# Nanobody mutations at the interface with a CdiI immunity protein

The target is a CdiI immunity protein domain-containing protein from Enterobacterales.

Target sequence: MKDINVFGLDSLIALYFGQNYDLFGSGESVEAQIDAWIADTPPALRHGLIGDIDQFTEESDNLEEDFENRYGAEFSTELWDTTPVDFLSLLKKKVTSSLS

Starting nanobody, numbered sequentially: EVQLVESGGGLVQPGGSLRLSCAASGRTDDIIFMAWFRQAPGQEREFVAGILLIFGHTLYADSVRGRFTNSRDNSKNTLYLQMNSLRAEDTAVYYCAAVELSFDRGRGRITFTFYWGQGTLVTVSS

Predicted complex (target, then binder):
């Protein structure tokens, strides 16, 4: 995995899905945490996140492996009943919809 | 490698005001979140207020919303907590916290670290 700058994605995961996720959202679902992030985040940075997701996906040779390597210490997708692919797809969909 | 120093605590009557300060020093470029927590005797440490540094958005616990206000002094790397309409239940040691986010090239993963200050005591008593 190339050393890429996806700071918006890193920040979202570290804060909203890390050890202290319940400071930032209810924690009841992935959707709830994403909704909380959207409510907290100005449109310009939401566009930036979409770009970060696209860059991570484009630069990845094995998306599941690369995601788990980068985030697995901070974020267990299994504990949230999702996968790296499903998480990124849902995140991009919801954030894109918020910018209509 | 980030140091946090709180100040501004003291004794105040109910309904009074205090302003807490948290000065951050060291390697602060990768700090993404700063916050105030408090701990009363016999209680767990609880979140009070925080600021997402990238966009300046502030978060407040319900118990303090409308009474407490976060702000920053960008030139001094200092977080402030203006506490108004203080109540006895606000009595606690107040801690500043900061979250550093960095990329660990050796492991190919993100790393984050919480830093804590030593605390400043706020006593609200008649």
């Amino acid at each position: 995995m190339k050393d890429i700058n996806v700071f918006g994605l890193d920040s979202l995961i570290a804060l909203y899905f890390g050890q202290n996720y319940d400071l930032f959202g209810s924690g009841e679902s992935v959707e709830a945490q994403i909704d909380a992030w959207i409510a907290d985040t100005p449109p310009a940075l939401r566009h930036g996140l979409i770009g970060d997701i696209d860059q991570f996906t484009e630069e990845s040779d094995n998306l599941e492996e690369d995601f788990e390597n980068r985030y697995g210490a901070e974020f267990s997708t299994e504990l949230w009943d999702t996968t790296p692919v499903d998480f990124l797809s849902l995140l991009k969909k919801k954030v894109t919809s918020s910018l209509s | 490698e980030v140091q946090l120093v709180e100040s501004g605590g003291g004794l105040v009557q109910p309904g009074g005001s205090l302003r807490l300060s948290c000065a951050a020093s060291g390697r602060t470029d990768d700090i993404i979140f700063m916050a105030w927590f408090r701990q009363a005797p016999g209680q767990e440490r609880e979140f009070v207020a925080g600021i997402l540094l990238i966009f300046g958005h502030t978060l407040y616990a319900d118990s303090v919303r409308g009474r407490f206000t976060n702000s920053r002094d960008n030139s001094k790397n200092t977080l402030y907590l203006q506490m108004n309409s203080l109540r006895a239940e606000d009595t606690a040691v107040y801690y500043c916290a900061a979250v550093e986010l960095s990329f660990d090239r050796g492991r190919g993963r993100i790393t984050f670290t919480f830093y804590w200050g030593q605390g400043t005591l706020v006593t609200v008593s008649s």

All structures and binding changes described here are computed predictions, not measurements.

1. F33G with F103Y reduces predicted binding relative to the starting design, the first template. In CDR1, F33 lies against target L15 and F24, and glycine gives up this hydrophobic contact. In CDR3, Y103 keeps target R70 but loses D3. The missing ring at 33 is a plausible cause, although neither mutation is tested alone.

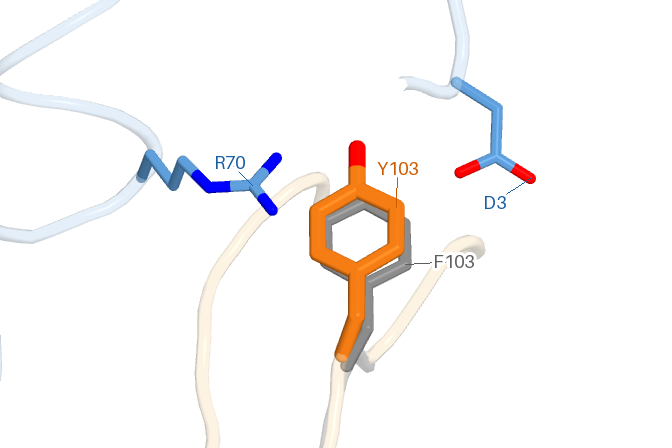
F103Y beside target D3 and R70, with the old side chain gray, the new one orange and target residues blue. Here and below, any dashes link polar atoms that lie close in one sampled model; the text follows the consensus of the predictions, so the two can differ.

2. With L59V and F103I, predicted binding is essentially unchanged. CDR2 residue 59 shifts from target F24 to D40, and I103 only grazes target K2, D10 and R70. A new backbone hydrogen bond from binder G108 to target R70 may offset the looser packing.

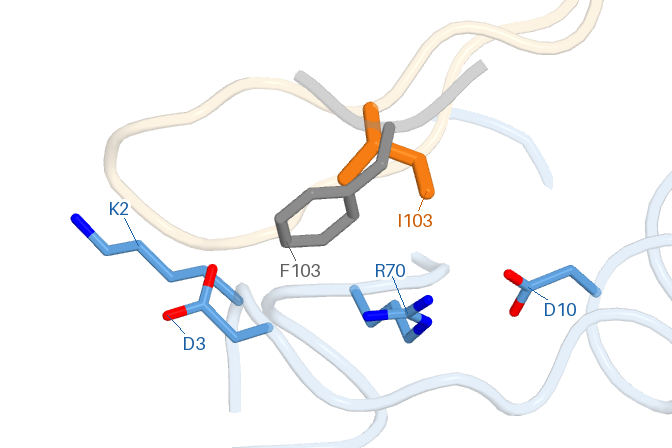
F103I with target K2, D3, D10 and R70.

3. H57R and L59I, both in CDR2, leave predicted binding about level. Arginine replaces histidine's hydrogen bond to target D40 with a salt bridge, while I59 touches target L23 as well as F24. The charge pair brings no evident gain, perhaps because water competes for it.

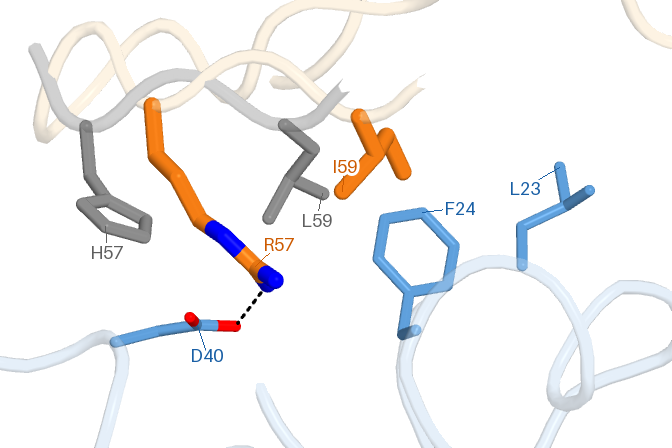
H57R and L59I with target L23, F24 and D40.

4. Predicted binding is reduced by G108Q with I110R. In CDR3, Q108 merely brushes the target's N-terminus, N69 and R70. R110 keeps the backbone hydrogen bond to target R70 and the contacts with D10 and Y71, but loses E74. A positive charge may sit poorly against the target's own arginine.

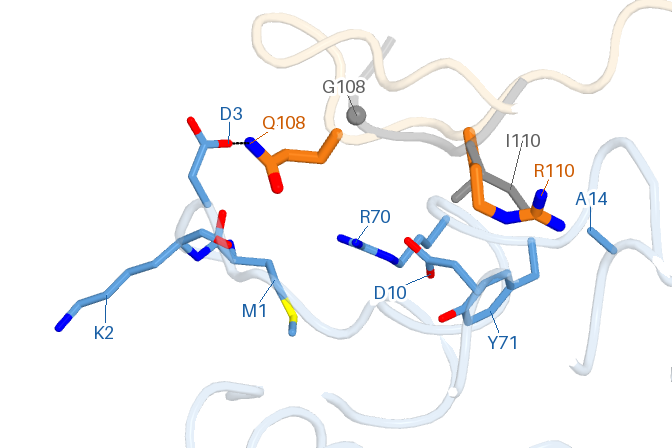
I110R and G108Q with target residues including D3, D10, R70 and Y71.

5. The variant carrying I32Y and F55Y shows reduced predicted binding. I32 in CDR1 contacts target F7, S11 and L15, whereas tyrosine keeps only F7. In CDR2, Y55 leaves target T41, P42 and L45 for F7. The larger, more polar rings seem to fit these sites less well.

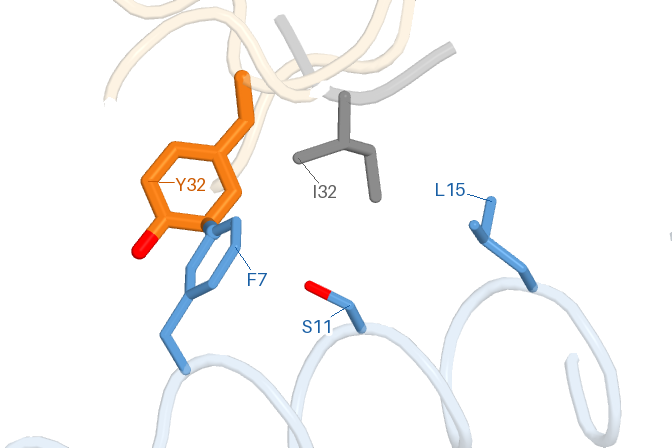
I32Y with target F7, S11 and L15.

6. G106R with F114W improves predicted binding, and this variant becomes the template. Both lie in CDR3. Residue 106 has no lasting contact before or after, and W114 rests against target N20 as phenylalanine did. The broader indole ring or added charge near an acidic target could help, but the contacts do not explain the gain.

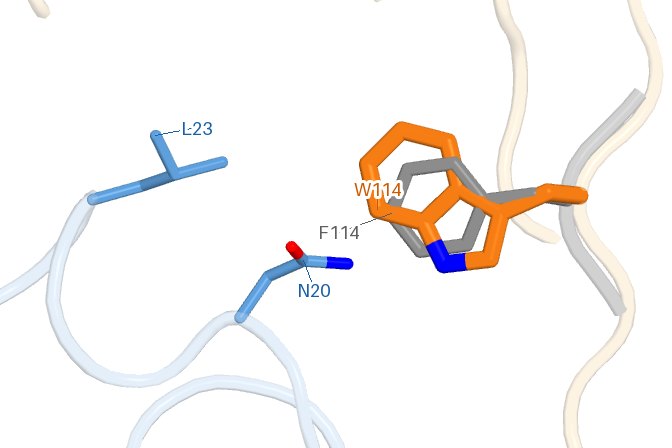
F114W with target N20 and L23.

7. I54L and F55I leave predicted binding much the same. CDR2 residue 54 loses target F7 and hardly reaches L45, while I55 keeps target P42 and L45 but gives up D40 and T41. A smaller hydrophobic side chain apparently suffices at 55.

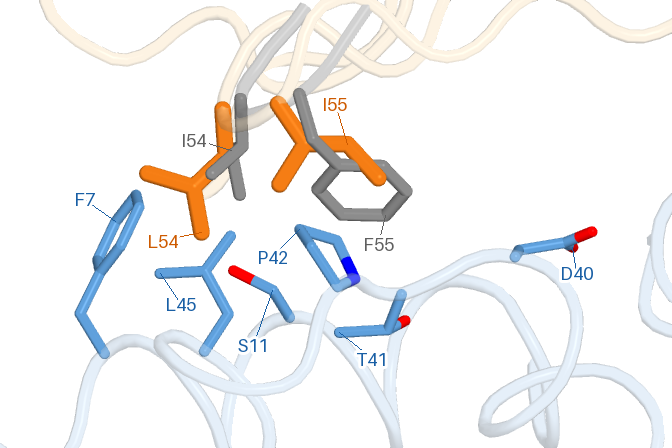
F55I and I54L with target residues including F7, D40, T41, P42 and L45.

8. Combining I32T with F103V reduces predicted binding. Threonine, smaller and more polar, retains target F7 but loses L15, and V103 loses target D3 and only skims D10 and R70. New hydrogen bonds from binder G108 and R109 to target R70 and N69 evidently do not compensate.

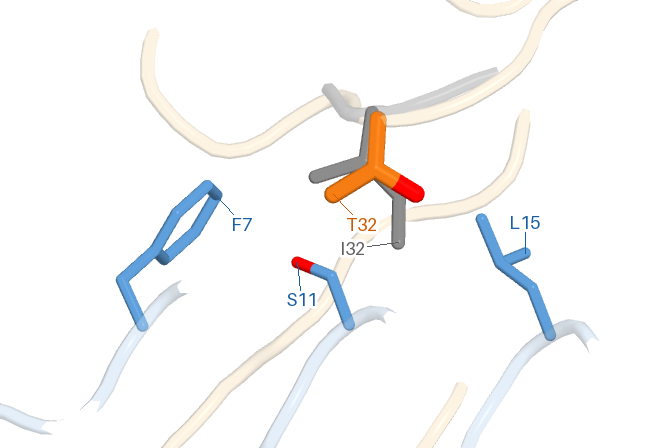
I32T with target F7, S11 and L15.

9. Predicted binding is about unchanged with F55R and T111N. Arginine covers the same target residues, D40, T41, P42 and L45, and adds a hydrogen bond to T41. Its long aliphatic stem can presumably stand in for the ring. CDR3 residue 111 remains on the fringe of target E74.

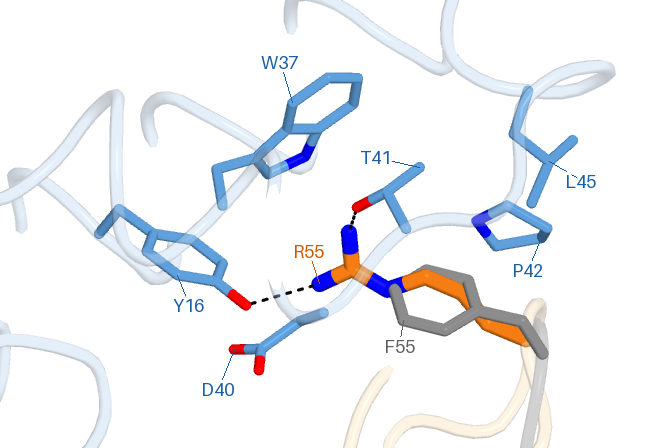
F55R with target residues including D40, T41, P42 and L45.

10. Pairing F55R with H57L sharply reduces predicted binding. R55 hydrogen-bonds to target Y16 and T41 but leaves D40. L57 still touches target D40 but cannot form histidine's hydrogen bond. Since F55R is tolerated in variant 9, leucine at 57, alone or beside R55, is the likelier cause.

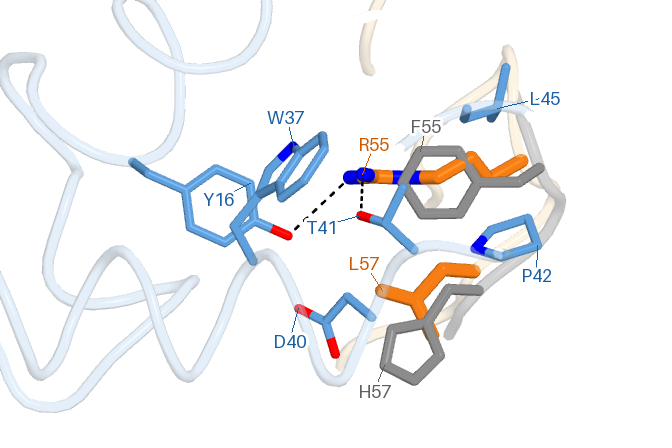
F55R and H57L with target residues including Y16, D40, T41, P42 and L45.

11. I32V with F33S greatly reduces predicted binding. The template's I32 and F33 together cover target F7, L15 and F24, and shrinking both removes much of CDR1's hydrophobic surface. The variant cannot be placed reliably on the target, so its contacts are unknown.

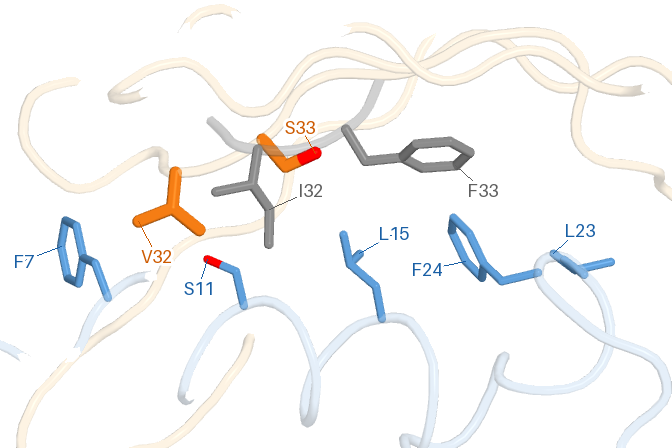
I32V and F33S with target F7, S11, L15, L23 and F24.

12. A large reduction in predicted binding follows F103N with I110W. N103 loses target D3 and R70. W110 hydrogen-bonds to target D10 but gives up Y71 and the backbone bond to R70, and binder R105 loses its salt bridge to target D3. The bulky indole, the missing ring at 103, or both may unseat CDR3.

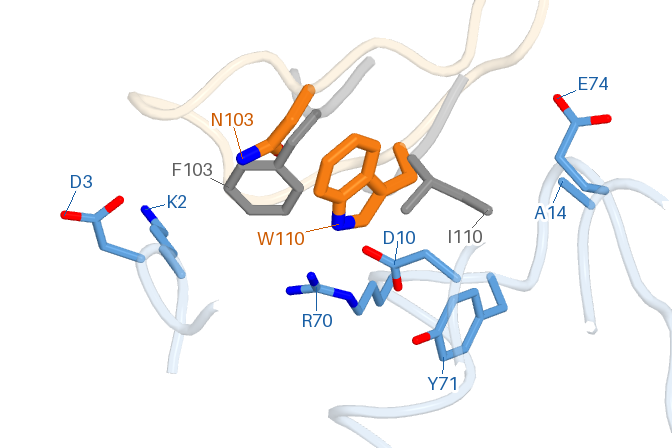
I110W and F103N with target residues including D3, D10, R70 and Y71.

13. L59V with I110E leaves predicted binding much reduced, and the variant has no dependable modelled position. L59V is tolerated in variant 2, so suspicion falls on E110. It would replace a hydrophobic contact at target R70 and Y71 with a negative charge close to target D10 and E74.

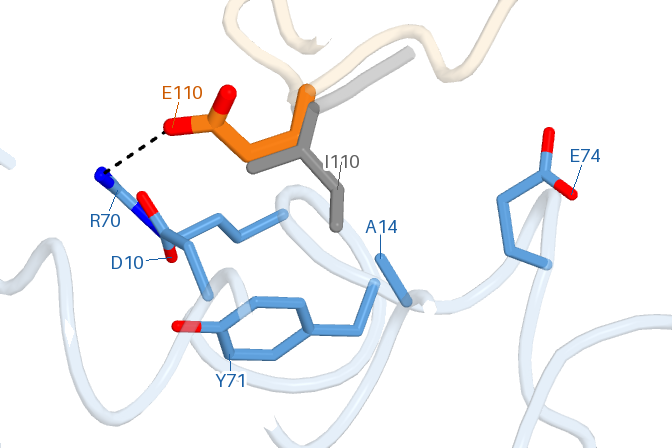
I110E with target D10, A14, R70, Y71 and E74.

14. For I32F with T111A, predicted binding is reduced. F32 adds target S11 and A14 to F7 and L15, while residue 111 stays marginal. However, binder L52 loses target F24, and binder F55 loses target D40 and T41. A rigid ring at 32 may gain local contact at the expense of CDR2's fit.

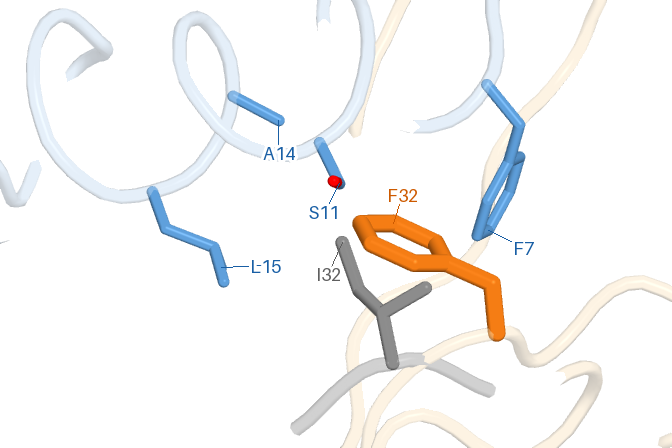
I32F with target F7, S11, A14 and L15.

15. Together, I32M, I54K and I110V improve predicted binding and give the next template. M32 trades target L15 for S11 and A14 while keeping F7, perhaps flexing where rings cannot. K54 keeps target F7, leaves L45 and hydrogen-bonds to N5. V110 drops target D10 but preserves Y71 and the backbone bond to R70. No single mutation can be credited.

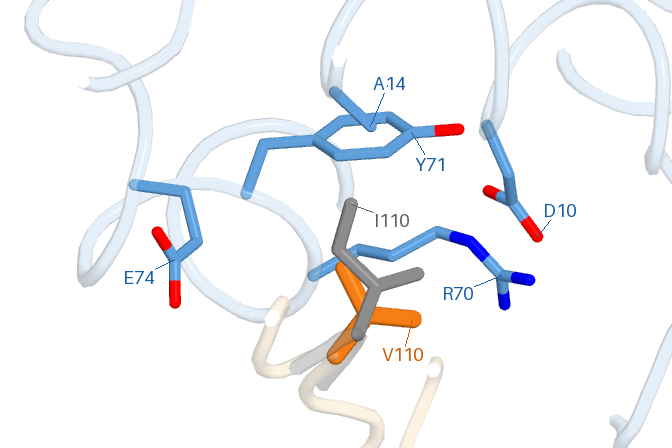
I110V with target D10, A14, R70, Y71 and E74.

16. K54A, R107T and W114D reduce predicted binding substantially. Alanine loses target N5 and F7, and T107 loses a faint CDR3 contact with target N69. In this template W114 spans target L15, Q19, N20 and F24, whereas the small, charged aspartate only brushes Q19 and N20.

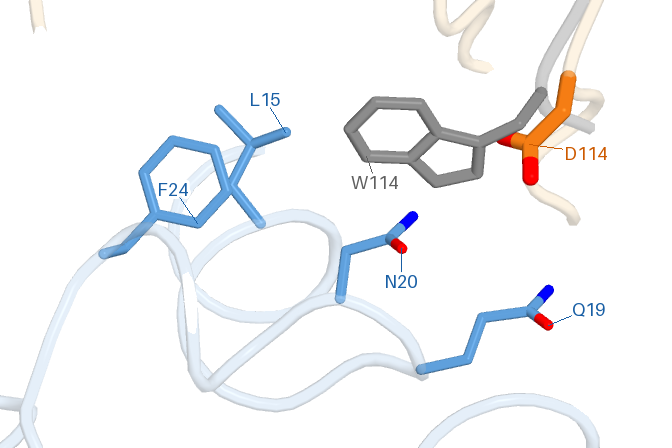
W114D with target L15, Q19, N20 and F24.

17. With R107T and W114T, predicted binding is greatly reduced. T114 retains only a light touch on target N20. Residue 107 stays marginal, but binder G108 and R109 lose their hydrogen bonds to the target backbone at E68 to R70. Losing the indole probably matters, although R107T is shared with variant 16 and may also contribute.

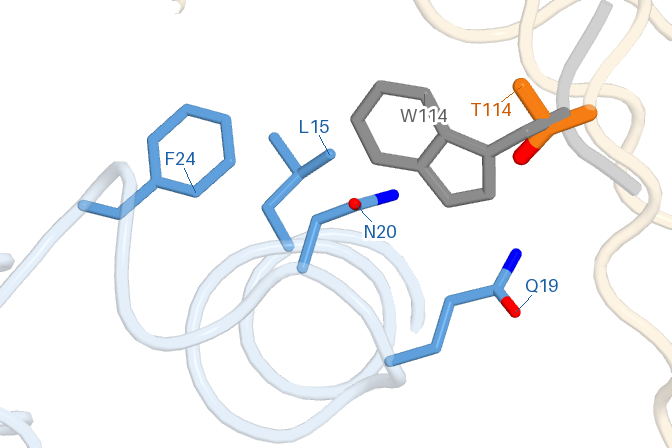
W114T with target L15, Q19, N20 and F24.

18. H57F with L101M improves predicted binding, and both mutations are kept. F57 gives up this template's hydrogen bond to the backbone of target D40 but stays against P42 and L45, nonpolar surfaces that suit a phenyl ring. CDR3 residue 101 contacts target D10 before and after, and framework F37 gains target F24. The contribution of each mutation is unresolved.

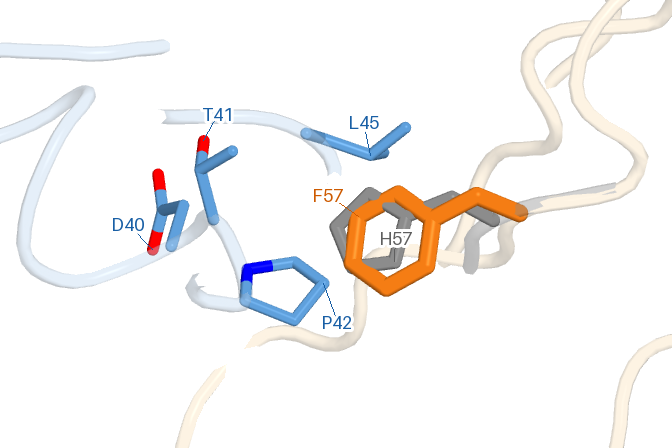
H57F with target D40, T41, P42 and L45.

Variant 18 is the best design, carrying I32M, I54K, H57F, L101M, G106R, I110V and F114W. Its interface is modelled with confidence, and its predicted binding is far better than at the start.

Final sequence: EVQLVESGGGLVQPGGSLRLSCAASGRTDDIMFMAWFRQAPGQEREFVAGILLKFGFTLYADSVRGRFTNSRDNSKNTLYLQMNSLRAEDTAVYYCAAVEMSFDRRRGRVTFTWYWGQGTLVTVSS

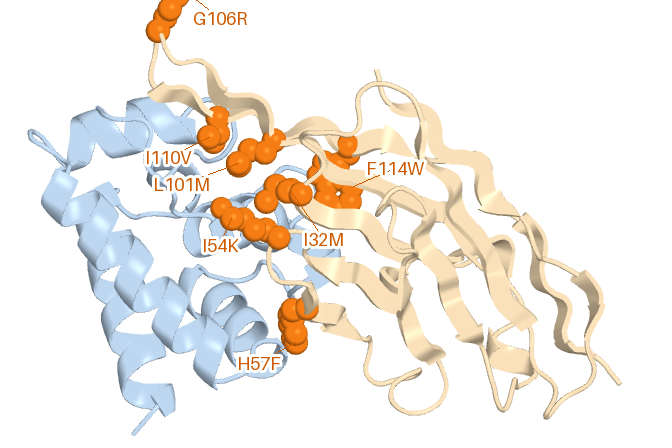
The final complex, with the target pale blue, the binder pale orange and side chains that differ from the start as orange spheres.

The predictions favor hydrophobic coverage of target F7, A14, L15, L23 and F24. On the binder, this means flexible methionine at 32, phenylalanine at 33, tryptophan at 114 and the framework rings F37 and F47. In CDR2, they favor lysine at 54 reaching target N5, and phenylalanines at 55 and 57 over target P42 and L45. Isoleucine or arginine can also serve at 55, and binder position 59 is permissive.

In CDR3, the predictions favor a compact, branched hydrophobic residue at 110 against target R70 and Y71. Around it, binder residues 108 to 110 hydrogen-bond to the target backbone, F112 covers target I13 and A14, and F103 and R105 meet target D3.

Since mutations always come in combination, the warnings are inferences. The predictions disfavor rings or shorter side chains at binder position 32, small residues at 33 or 114, leucine at 57 beside R55, asparagine at 103, and charge or bulk at 110.